# Substitutions in a minibinder directed at an MmcQ/YjbR family protein

The starting design was a 66-residue helical minibinder that lay against a largely helical face of its target, an MmcQ/YjbR family DNA-binding protein. All structures and effects were obtained by computation, and none was measured experimentally.

Target sequence: MARPLRRGQRDAQGRHGSGLLGTSPMTYEEMRAIVLAFPGAEEGKSYGKPAFLVNGKFFTRLRREDQSLVLMDVSFDEREMLMEAEPGTFHITPHYKDYPSVLARMATLHPGSFRNFLERRFRKIAKKAALKAWEAGQD

Starting design: MPVREILREVEASRASRDARLARLMAYYRENKERGRLSPEERRVLRAFVLQYFLGPNSPAVREALQ

This is the structural model for those sequences.
Amino acid sequence: MARPLRRGQRDAQGRHGSGLLGTSPMTYEEMRAIVLAFPGAEEGKSYGKPAFLVNGKFFTRLRREDQSLVLMDVSFDEREMLMEAEPGTFHITPHYKDYPSVLARMATLHPGSFRNFLERRFRKIAKKAALKAWEAGQD
Amino acid sequence: MPVREILREVEASRASRDARLARLMAYYRENKERGRLSPEERRVLRAFVLQYFLGPNSPAVREALQ
């Protein structure tokens, strides 16, 4: 169900974990904590570059070139929608154009959005035991 | 308008987030290829698809639903 909760009852401080109006950018440590909260996620390397892995497979990484996170398993149509909606956050380079993925600038990507993208990738690459552990924590 | 029917169906579904999103994307792709999405229908459908990635409070989602 996608209907929002009664968000107008947020506390007076207006807690936001992302780059929405009046919020700070996600830090590297915040990003790292989100990734490593997935069962079996670990730091490693992909093609010689620092990366996060699940089940020995590429999960995500932060690109040094533009401080963008690599989000896998995003269809070409979904990428187009995301880039149209939030071009300051979502983008692509010629290198990634033919892969079902999108780049998201860490400075403006919301932590909740980041989790949503990671959940989808996790479900596709995690082993059954890790997936079961994760789903048990989501109920 | 058929787009509103699929949105109502998806909103009422007990399917997983991934399954609901996949259903919306299948509808989008099929109708885009056939030239059956008006600019308004594309905007509304896009807003609901984006909601699954970005959350209901995203400015992009709120703007499209206004």

Residues below are the binder's unless assigned to the target. Helix 3 placed Val49, Leu50, Phe53 and Leu54 on a nonpolar patch formed by target Met81, Leu82, Ala85, Phe90 and Phe117. On helix 2, Met25 and Tyr28 rested against target Asp77 and Met81, while Asp18 and Lys32 formed salt bridges with target Arg123 and Asp77, respectively. Each variant was built on, and compared with, the best design so far, called the template.

## Variant 1

This variant had threonine in place of Glu11, tyrosine in place of Arg17, glutamine in place of Arg20 and asparagine in place of Pro59. Only Arg17 had a steady contact, a hydrogen bond to target Asn116. The set was predicted to be harmless but brought no gain, and the template was kept. In a shifted pose, Tyr17 lay against target Gln13 and Arg15, perhaps offsetting the lost bond.

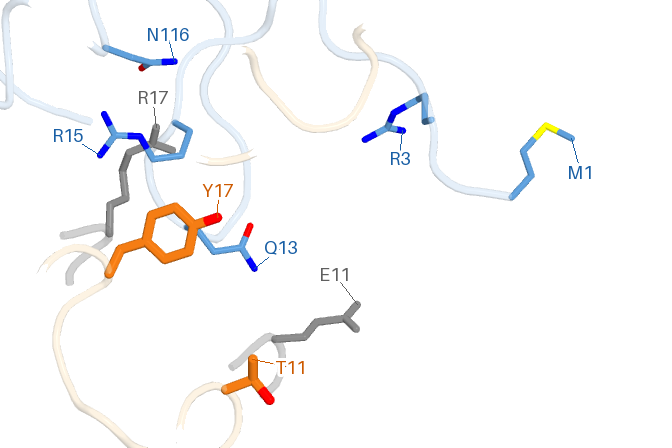
Tyr17 and Thr11 with target Gln13, Arg15 and Asn116; old side chains are gray, new ones orange and target residues blue. Here and below, any dashes link polar atoms that lie close in one sampled model; a bond that most other predictions lack is treated as absent in the text.

## Variant 2

Tyrosine was introduced in place of both Glu11 and Arg46, leucine in place of Tyr28 and aspartate in place of Ser58. Tyr28 and Arg46 had both touched target Met81, and Ser58 had hydrogen-bonded to target Glu86. The variant was predicted to bind worse. Although Tyr46 bonded to target Glu84, the pose shifted and Leu28 did not reach target Asp77. Asp58 also put a negative charge beside target Glu86, a likely source of repulsion.

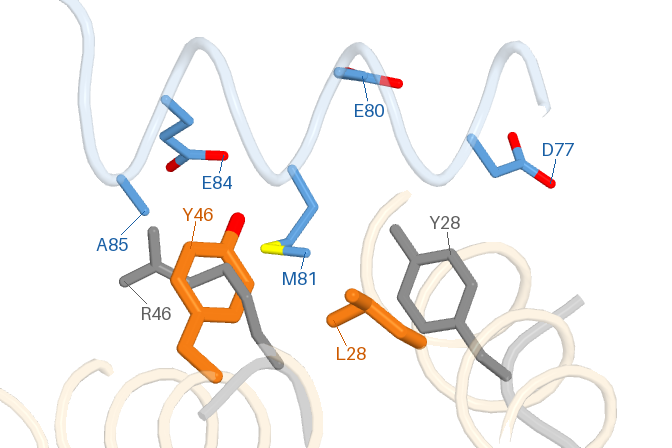
Tyr46 and Leu28 with target Asp77, Met81, Glu84 and Ala85.

## Variant 3

Histidine stood in place of Arg46, with leucine for Asn57, glycine for Pro59 and aspartate for Ala60. Arg46 had leaned on target Met81, and Ala60 on target Ala85. These substitutions were predicted to be very harmful. His46 hydrogen-bonded to target Glu84, but Asp60 held no contact, and the binder moved so that Leu50 left target Met81 and Leu82. The lost nonpolar packing probably outweighed the new bond.

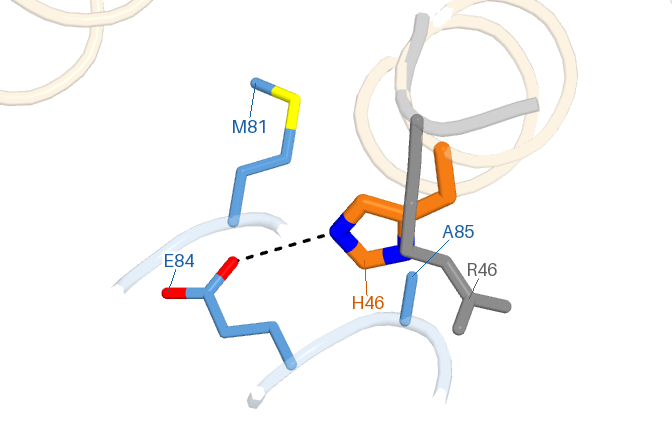
His46 with target Met81, Glu84 and Ala85, the two binders overlaid.

## Variant 4

Helix 2 received phenylalanine for Leu21, arginine for Tyr28 and isoleucine for Arg29, and helix 3 glutamine for Arg42. Of these, only Tyr28 had made firm contacts, with target Asp77 and Met81. Binding was predicted to be far worse. Arg28 paired with target Asp77, but the pose changed and neither it nor Met25 covered target Met81. A salt bridge seemed a poor exchange for that packing.

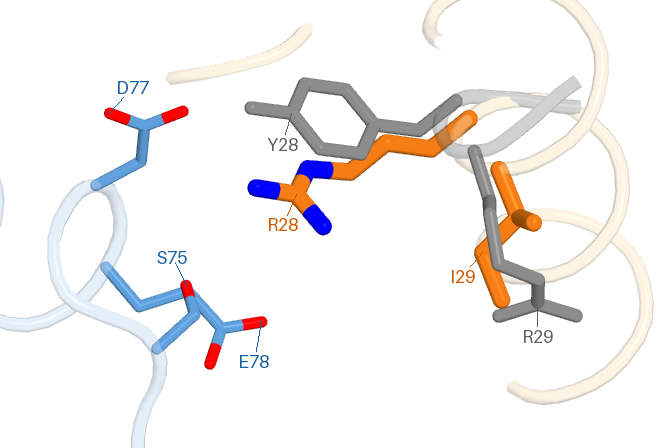
Arg28 and Ile29 with target Ser75, Asp77 and Glu78, the two binders overlaid.

## Variant 5

The substitutions were histidine in place of Arg17, serine in place of Met25, and methionine in place of both Gln51 and Tyr52. Arg17 and the Tyr52 backbone had bonded to target Asn116, and Met25 had touched target Asp77, Glu78 and Met81. The variant was predicted to bind much worse. It could not be placed reliably on the target, leaving the cause unresolved.

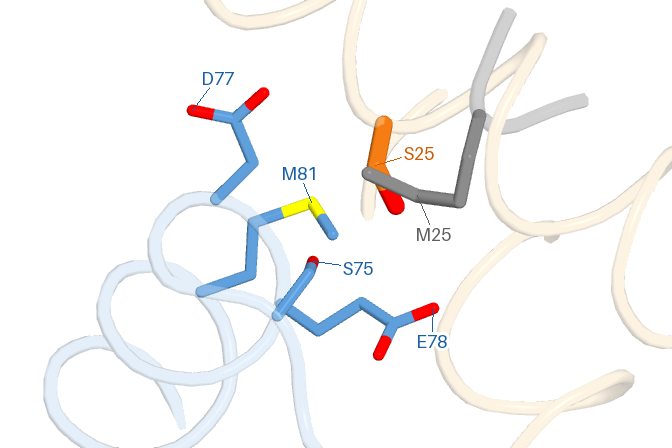
Ser25 with target Asp77, Glu78 and Met81.

## Variant 6

Tyrosine went in place of both Arg42 and Leu54, alongside alanine for Leu21 and methionine for Asn57. The main contacts had been those of Leu54, with target Leu82, Glu86 and Phe90. The combination was predicted to be harmful. Tyr42 reached target Met81 and Glu84, but Tyr54 made only a backbone hydrogen bond to target Ser113, and Phe53 left target Leu82. The larger ring probably did not fit where leucine had sat.

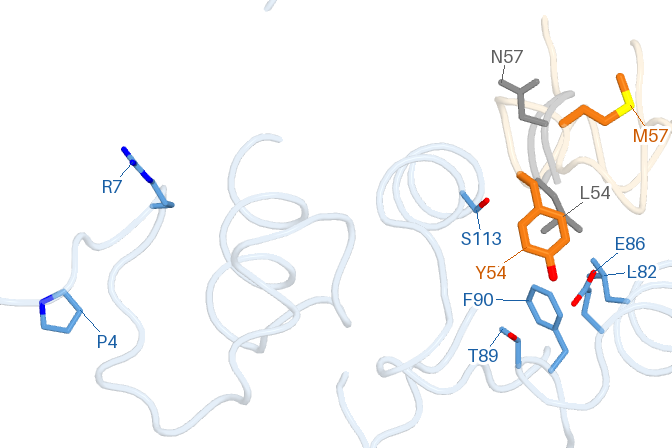
Tyr54 and Met57 with target Leu82, Glu86, Phe90 and Ser113.

## Variant 7

Aspartate was put in place of Leu50 and threonine in place of Leu54, with phenylalanine for Leu21 and tryptophan for Tyr52. The leucines at 50 and 54 had shared target Leu82 and covered much of the surrounding patch. Far worse binding was predicted, and no dependable binding mode emerged. Polar side chains plausibly suited this water-repelling surface poorly.

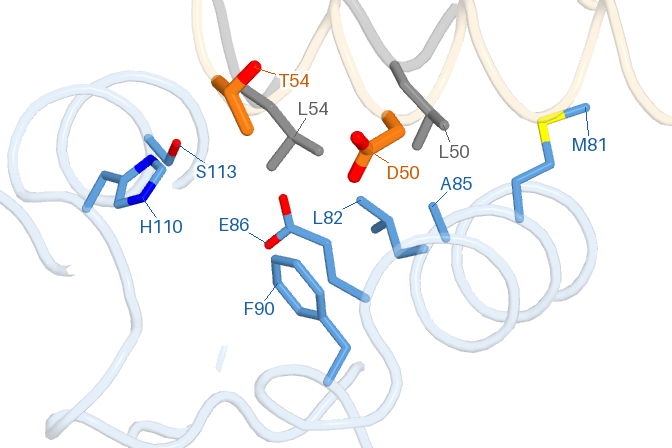
Thr54 and Asp50 overlaid on the template complex, with target Met81, Leu82, Ala85 and Phe90.

## Variant 8

This variant carried tyrosine in place of both Arg20 and Leu50, lysine in place of Tyr28 and asparagine in place of Arg29. Tyr28 had touched target Asp77 and Met81, and Leu50 target Met81, Leu82 and Ala85. It was predicted to bind worse. In the altered pose, Lys28 met only target Ser75, Tyr50 met only target Ala85, and Lys32 lost its salt bridge. Neither replacement appeared to reproduce the original fit.

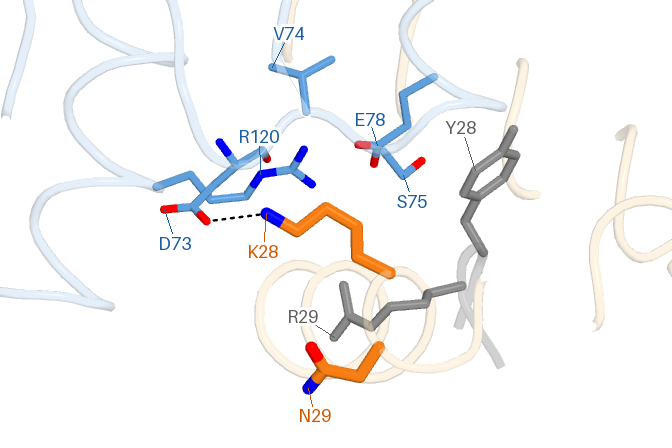
Lys28 and Asn29 with target Asp73, Ser75 and Glu78, the two binders overlaid.

## Variant 9

Threonine was placed in place of Ser38, a loop residue without steady contact, and lysine in place of Arg46, which had rested on target Met81. The pair was predicted to be very helpful and became the template. Lys46 stayed on target Met81 and added a salt bridge to target Glu84, while Met25 loosened its hold. Arg42 also paired with target Glu84 in this design. Thr38 made no contact, so lysine was the likelier cause, its hydrocarbon stem suiting the methionine and its charged tip the glutamate.

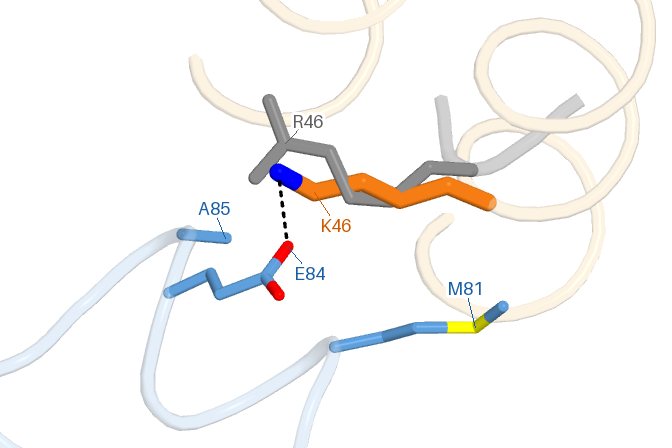
Lys46 with target Met81, Glu84 and Ala85.

## Variant 10

Arginine stood in place of Lys32, the partner of target Asp77, and aspartate in place of the noncontacting Asn57. The prediction was for worse binding. Arg32 kept the salt bridge and Met25 regained some packing, but Arg42 parted from target Glu84 and Val49 from target Glu78. These losses on helix 3 may have dominated.

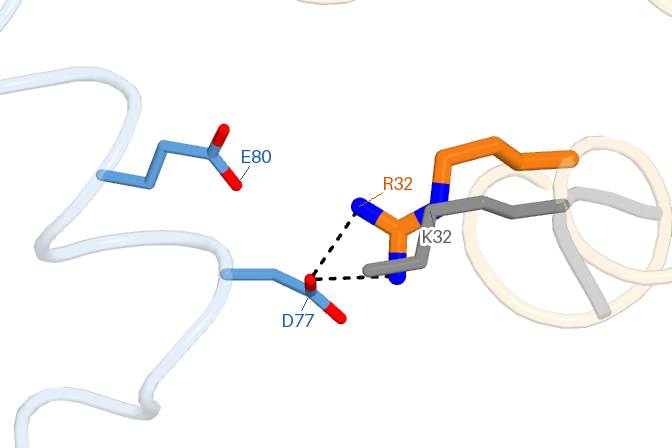
Arg32 with target Asp77 and Glu80.

## Variant 11

Tyrosine was introduced in place of Arg17, which had grazed target Glu119, and aspartate in place of Leu21, which had grazed target Glu78 and Arg120. The pair was predicted to be strongly harmful. The pose shifted, and Asp21 paired with target Arg120 but sat close to target Glu78. Since Tyr17 had been tolerated in variant 1, this clash of like charges was the more plausible cause.

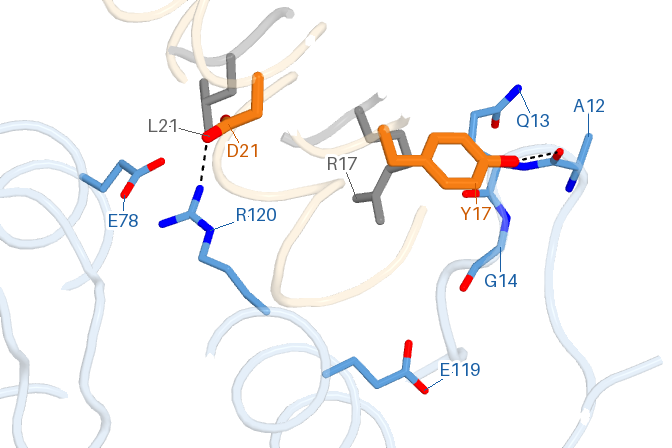
Tyr17 and Asp21 with target Gln13, Glu78, Glu119 and Arg120.

## Variant 12

Arginine again went in place of Lys32, opposite target Asp77, now with glutamine in place of the noncontacting Asn31. The variant was predicted to bind worse. The salt bridge persisted, and the contacts offered no explanation. Together with variant 10, the result suggested a preference for lysine here.

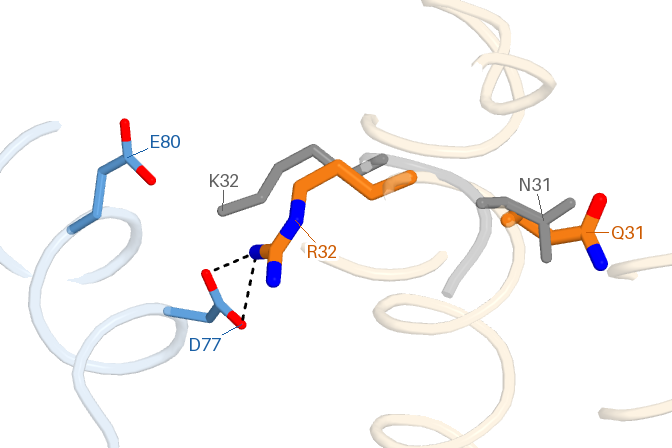
Arg32 and Gln31 with target Asp77 and Glu80.

## Variant 13

This variant had glycine in place of Arg14, lysine in place of Arg17, and aspartate in place of both Ala26 and Asn57. Only Arg17 had brushed the target, at Glu119. The set was predicted to be helpful and was carried forward as the template. Tyr52 now lay against target Arg120 and hydrogen-bonded to target Arg123, which may have outweighed the approach of Lys17 to that same positive residue. No single substitution could be credited.

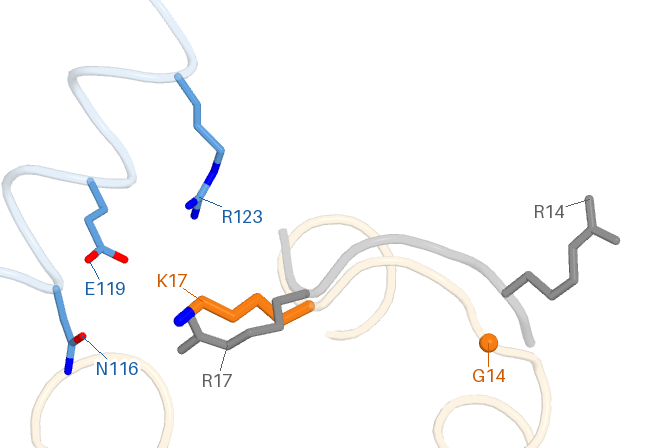
Lys17 and Gly14 with target Asn116, Glu119 and Arg123.

## Variant 14

Proline was put in place of Leu50, with isoleucine for Lys32, asparagine for Arg42 and lysine for Gly55. Leu50 had covered target Leu82 and Ala85, while Lys32 and Arg42 had paired with target Asp77 and Glu84. The variant was predicted to bind far worse, and its placement was uncertain. Two salt-bridging side chains were gone, and proline may have distorted helix 3.

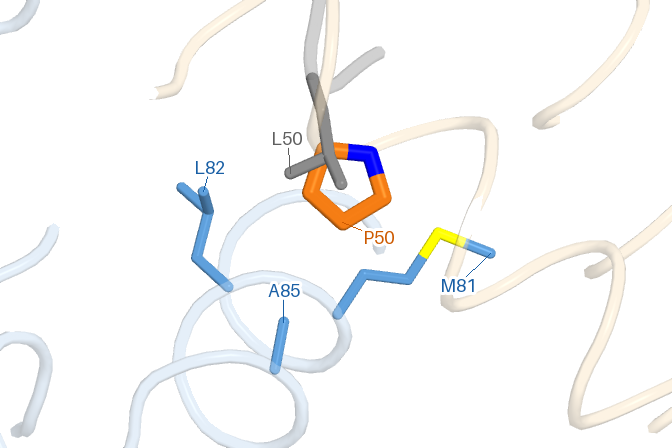
Pro50 with target Met81, Leu82 and Ala85.

## Variant 15

Lysine went in place of Phe48 and alanine in place of Glu63, neither of which had steadily touched the target. Binding was predicted to be essentially unchanged, and the template was retained. Both new residues also stayed clear of the target, which probably explained the tolerance.

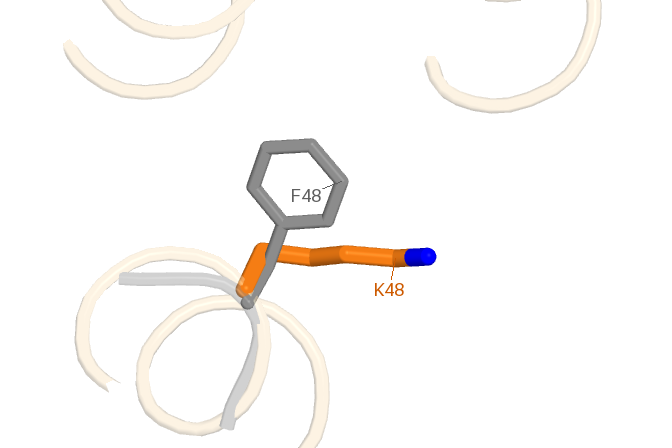
Lys48, with no target residue near enough to be drawn.

## Variant 16

Phenylalanine stood in place of Tyr28, which had lain on target Asp77 and Met81, and asparagine in place of Arg42, a partner of target Glu84. The pair was predicted to be very harmful. Phe28 preserved the ring's contacts, whereas the short, neutral Asn42 made none. The lost salt bridge was the likelier cause, although a role for the tyrosine hydroxyl was not excluded.

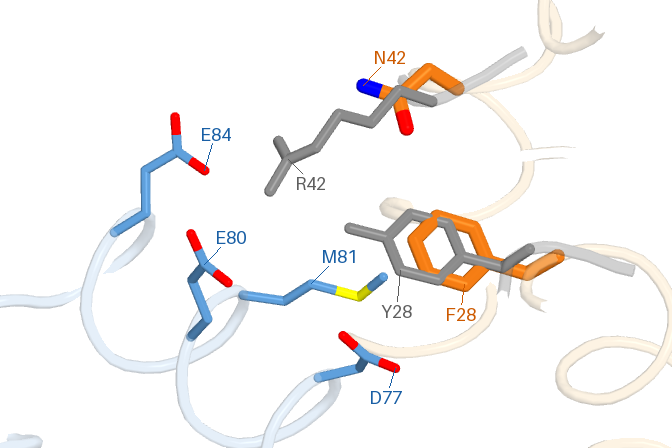
Phe28 and Asn42 with target Asp77, Met81 and Glu84.

## Variant 17

The substitutions were isoleucine for Leu21, tyrosine for Met25, arginine for Lys32 and phenylalanine for Arg42. The first two had touched the target only lightly, and the last two had paired with target Asp77 and Glu84. Much worse binding was predicted. Tyr25 settled on target Glu78 and Phe42 on target Met81, but this packing apparently could not make up for losing both salt bridges.

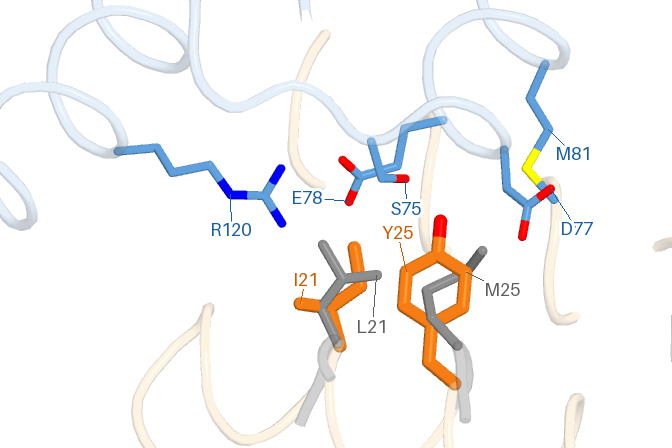
Tyr25 and Ile21 with target Asp77, Glu78, Met81 and Arg120.

## Variant 18

Glutamate was introduced in place of both Asp18 and Leu54, histidine in place of Lys46 and isoleucine in place of Leu50. Asp18 and Lys46 had paired with target Arg123 and Glu84, and both leucines had touched target Leu82. The set was predicted to be severely harmful. Glu18 lost contact, His46 offered a hydrogen bond instead of a salt bridge, and neither Ile50 nor Glu54 reached target Leu82. Glu54 was probably also repelled by nearby target Glu86.

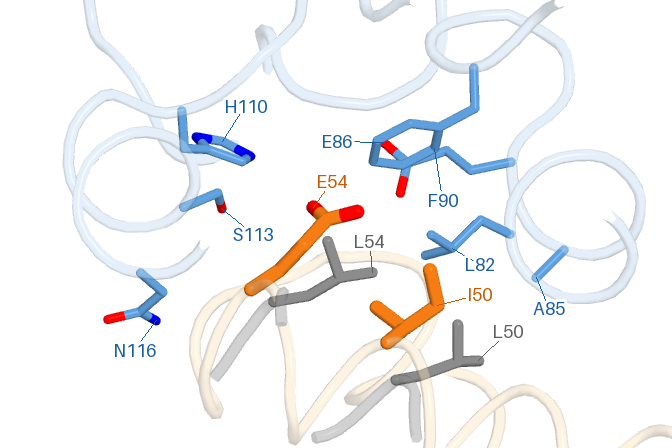
Glu54 and Ile50 with target Leu82, Ala85, Glu86 and Phe90.

## Variant 19

Alanine went in place of Leu54, with leucine for Lys17, glutamate for Asp18 and asparagine for Ser58. Leu54 had rested on target Leu82 and Phe90, Lys17 and Asp18 had faced target Arg123, and Ser58 had skimmed target Glu86. The variant was predicted to bind far worse. The binder shifted, Glu18 paired with target Arg120, and Leu50 left target Leu82. Ala54, now against target Gly19, was presumably too small to hold the nonpolar patch.

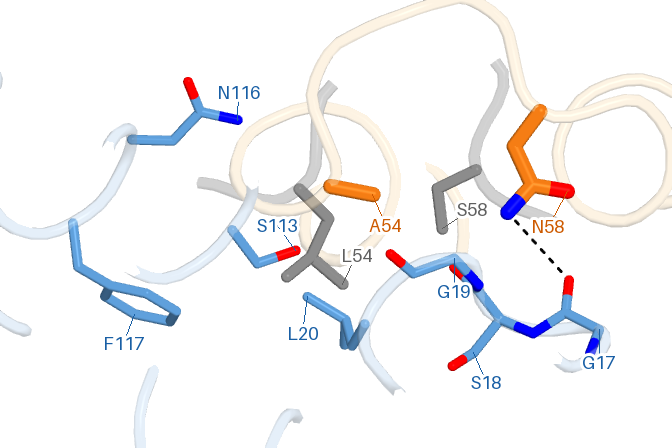
Ala54 and Asn58 with target Gly19, Ser113, Asn116 and Phe117.

## Final design and preferences of the target

The best design was variant 13, which combined Thr38 and Lys46 with Gly14, Lys17, Asp26 and Asp57. It was predicted to bind far better than the starting design, with a confidently modelled interface.

Final design: MPVREILREVEASGASKDARLARLMDYYRENKERGRLTPEERRVLKAFVLQYFLGPDSPAVREALQ

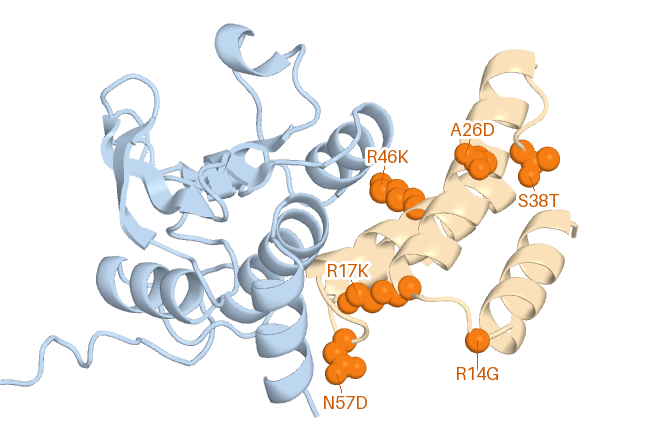
The final complex, with the target pale blue, the binder pale orange and side chains that differ from the start as orange spheres.

The predictions favored a nonpolar core of Val49, Leu50, Phe53 and Leu54 over target Met81, Leu82, Ala85, Phe90 and Phe117. Every variant that replaced Leu50 or Leu54 fared worse, as did every one that replaced Tyr28, although other substitutions always accompanied these. Val49 and Phe53 were never varied.

Around the core, the predictions favored complementary charges: lysine at 32 for target Asp77, arginine at 42 and lysine at 46 for target Glu84, and aspartate at 18 for target Arg123. Tyrosines suited the flanks, at 28 over target Asp77 and Met81 and at 52 against target Arg120 and Arg123. They disfavored acidic side chains beside target Glu78 or Glu86, uncharged replacements at 42 and 46, and polar, small or bulky substitutes for the core leucines.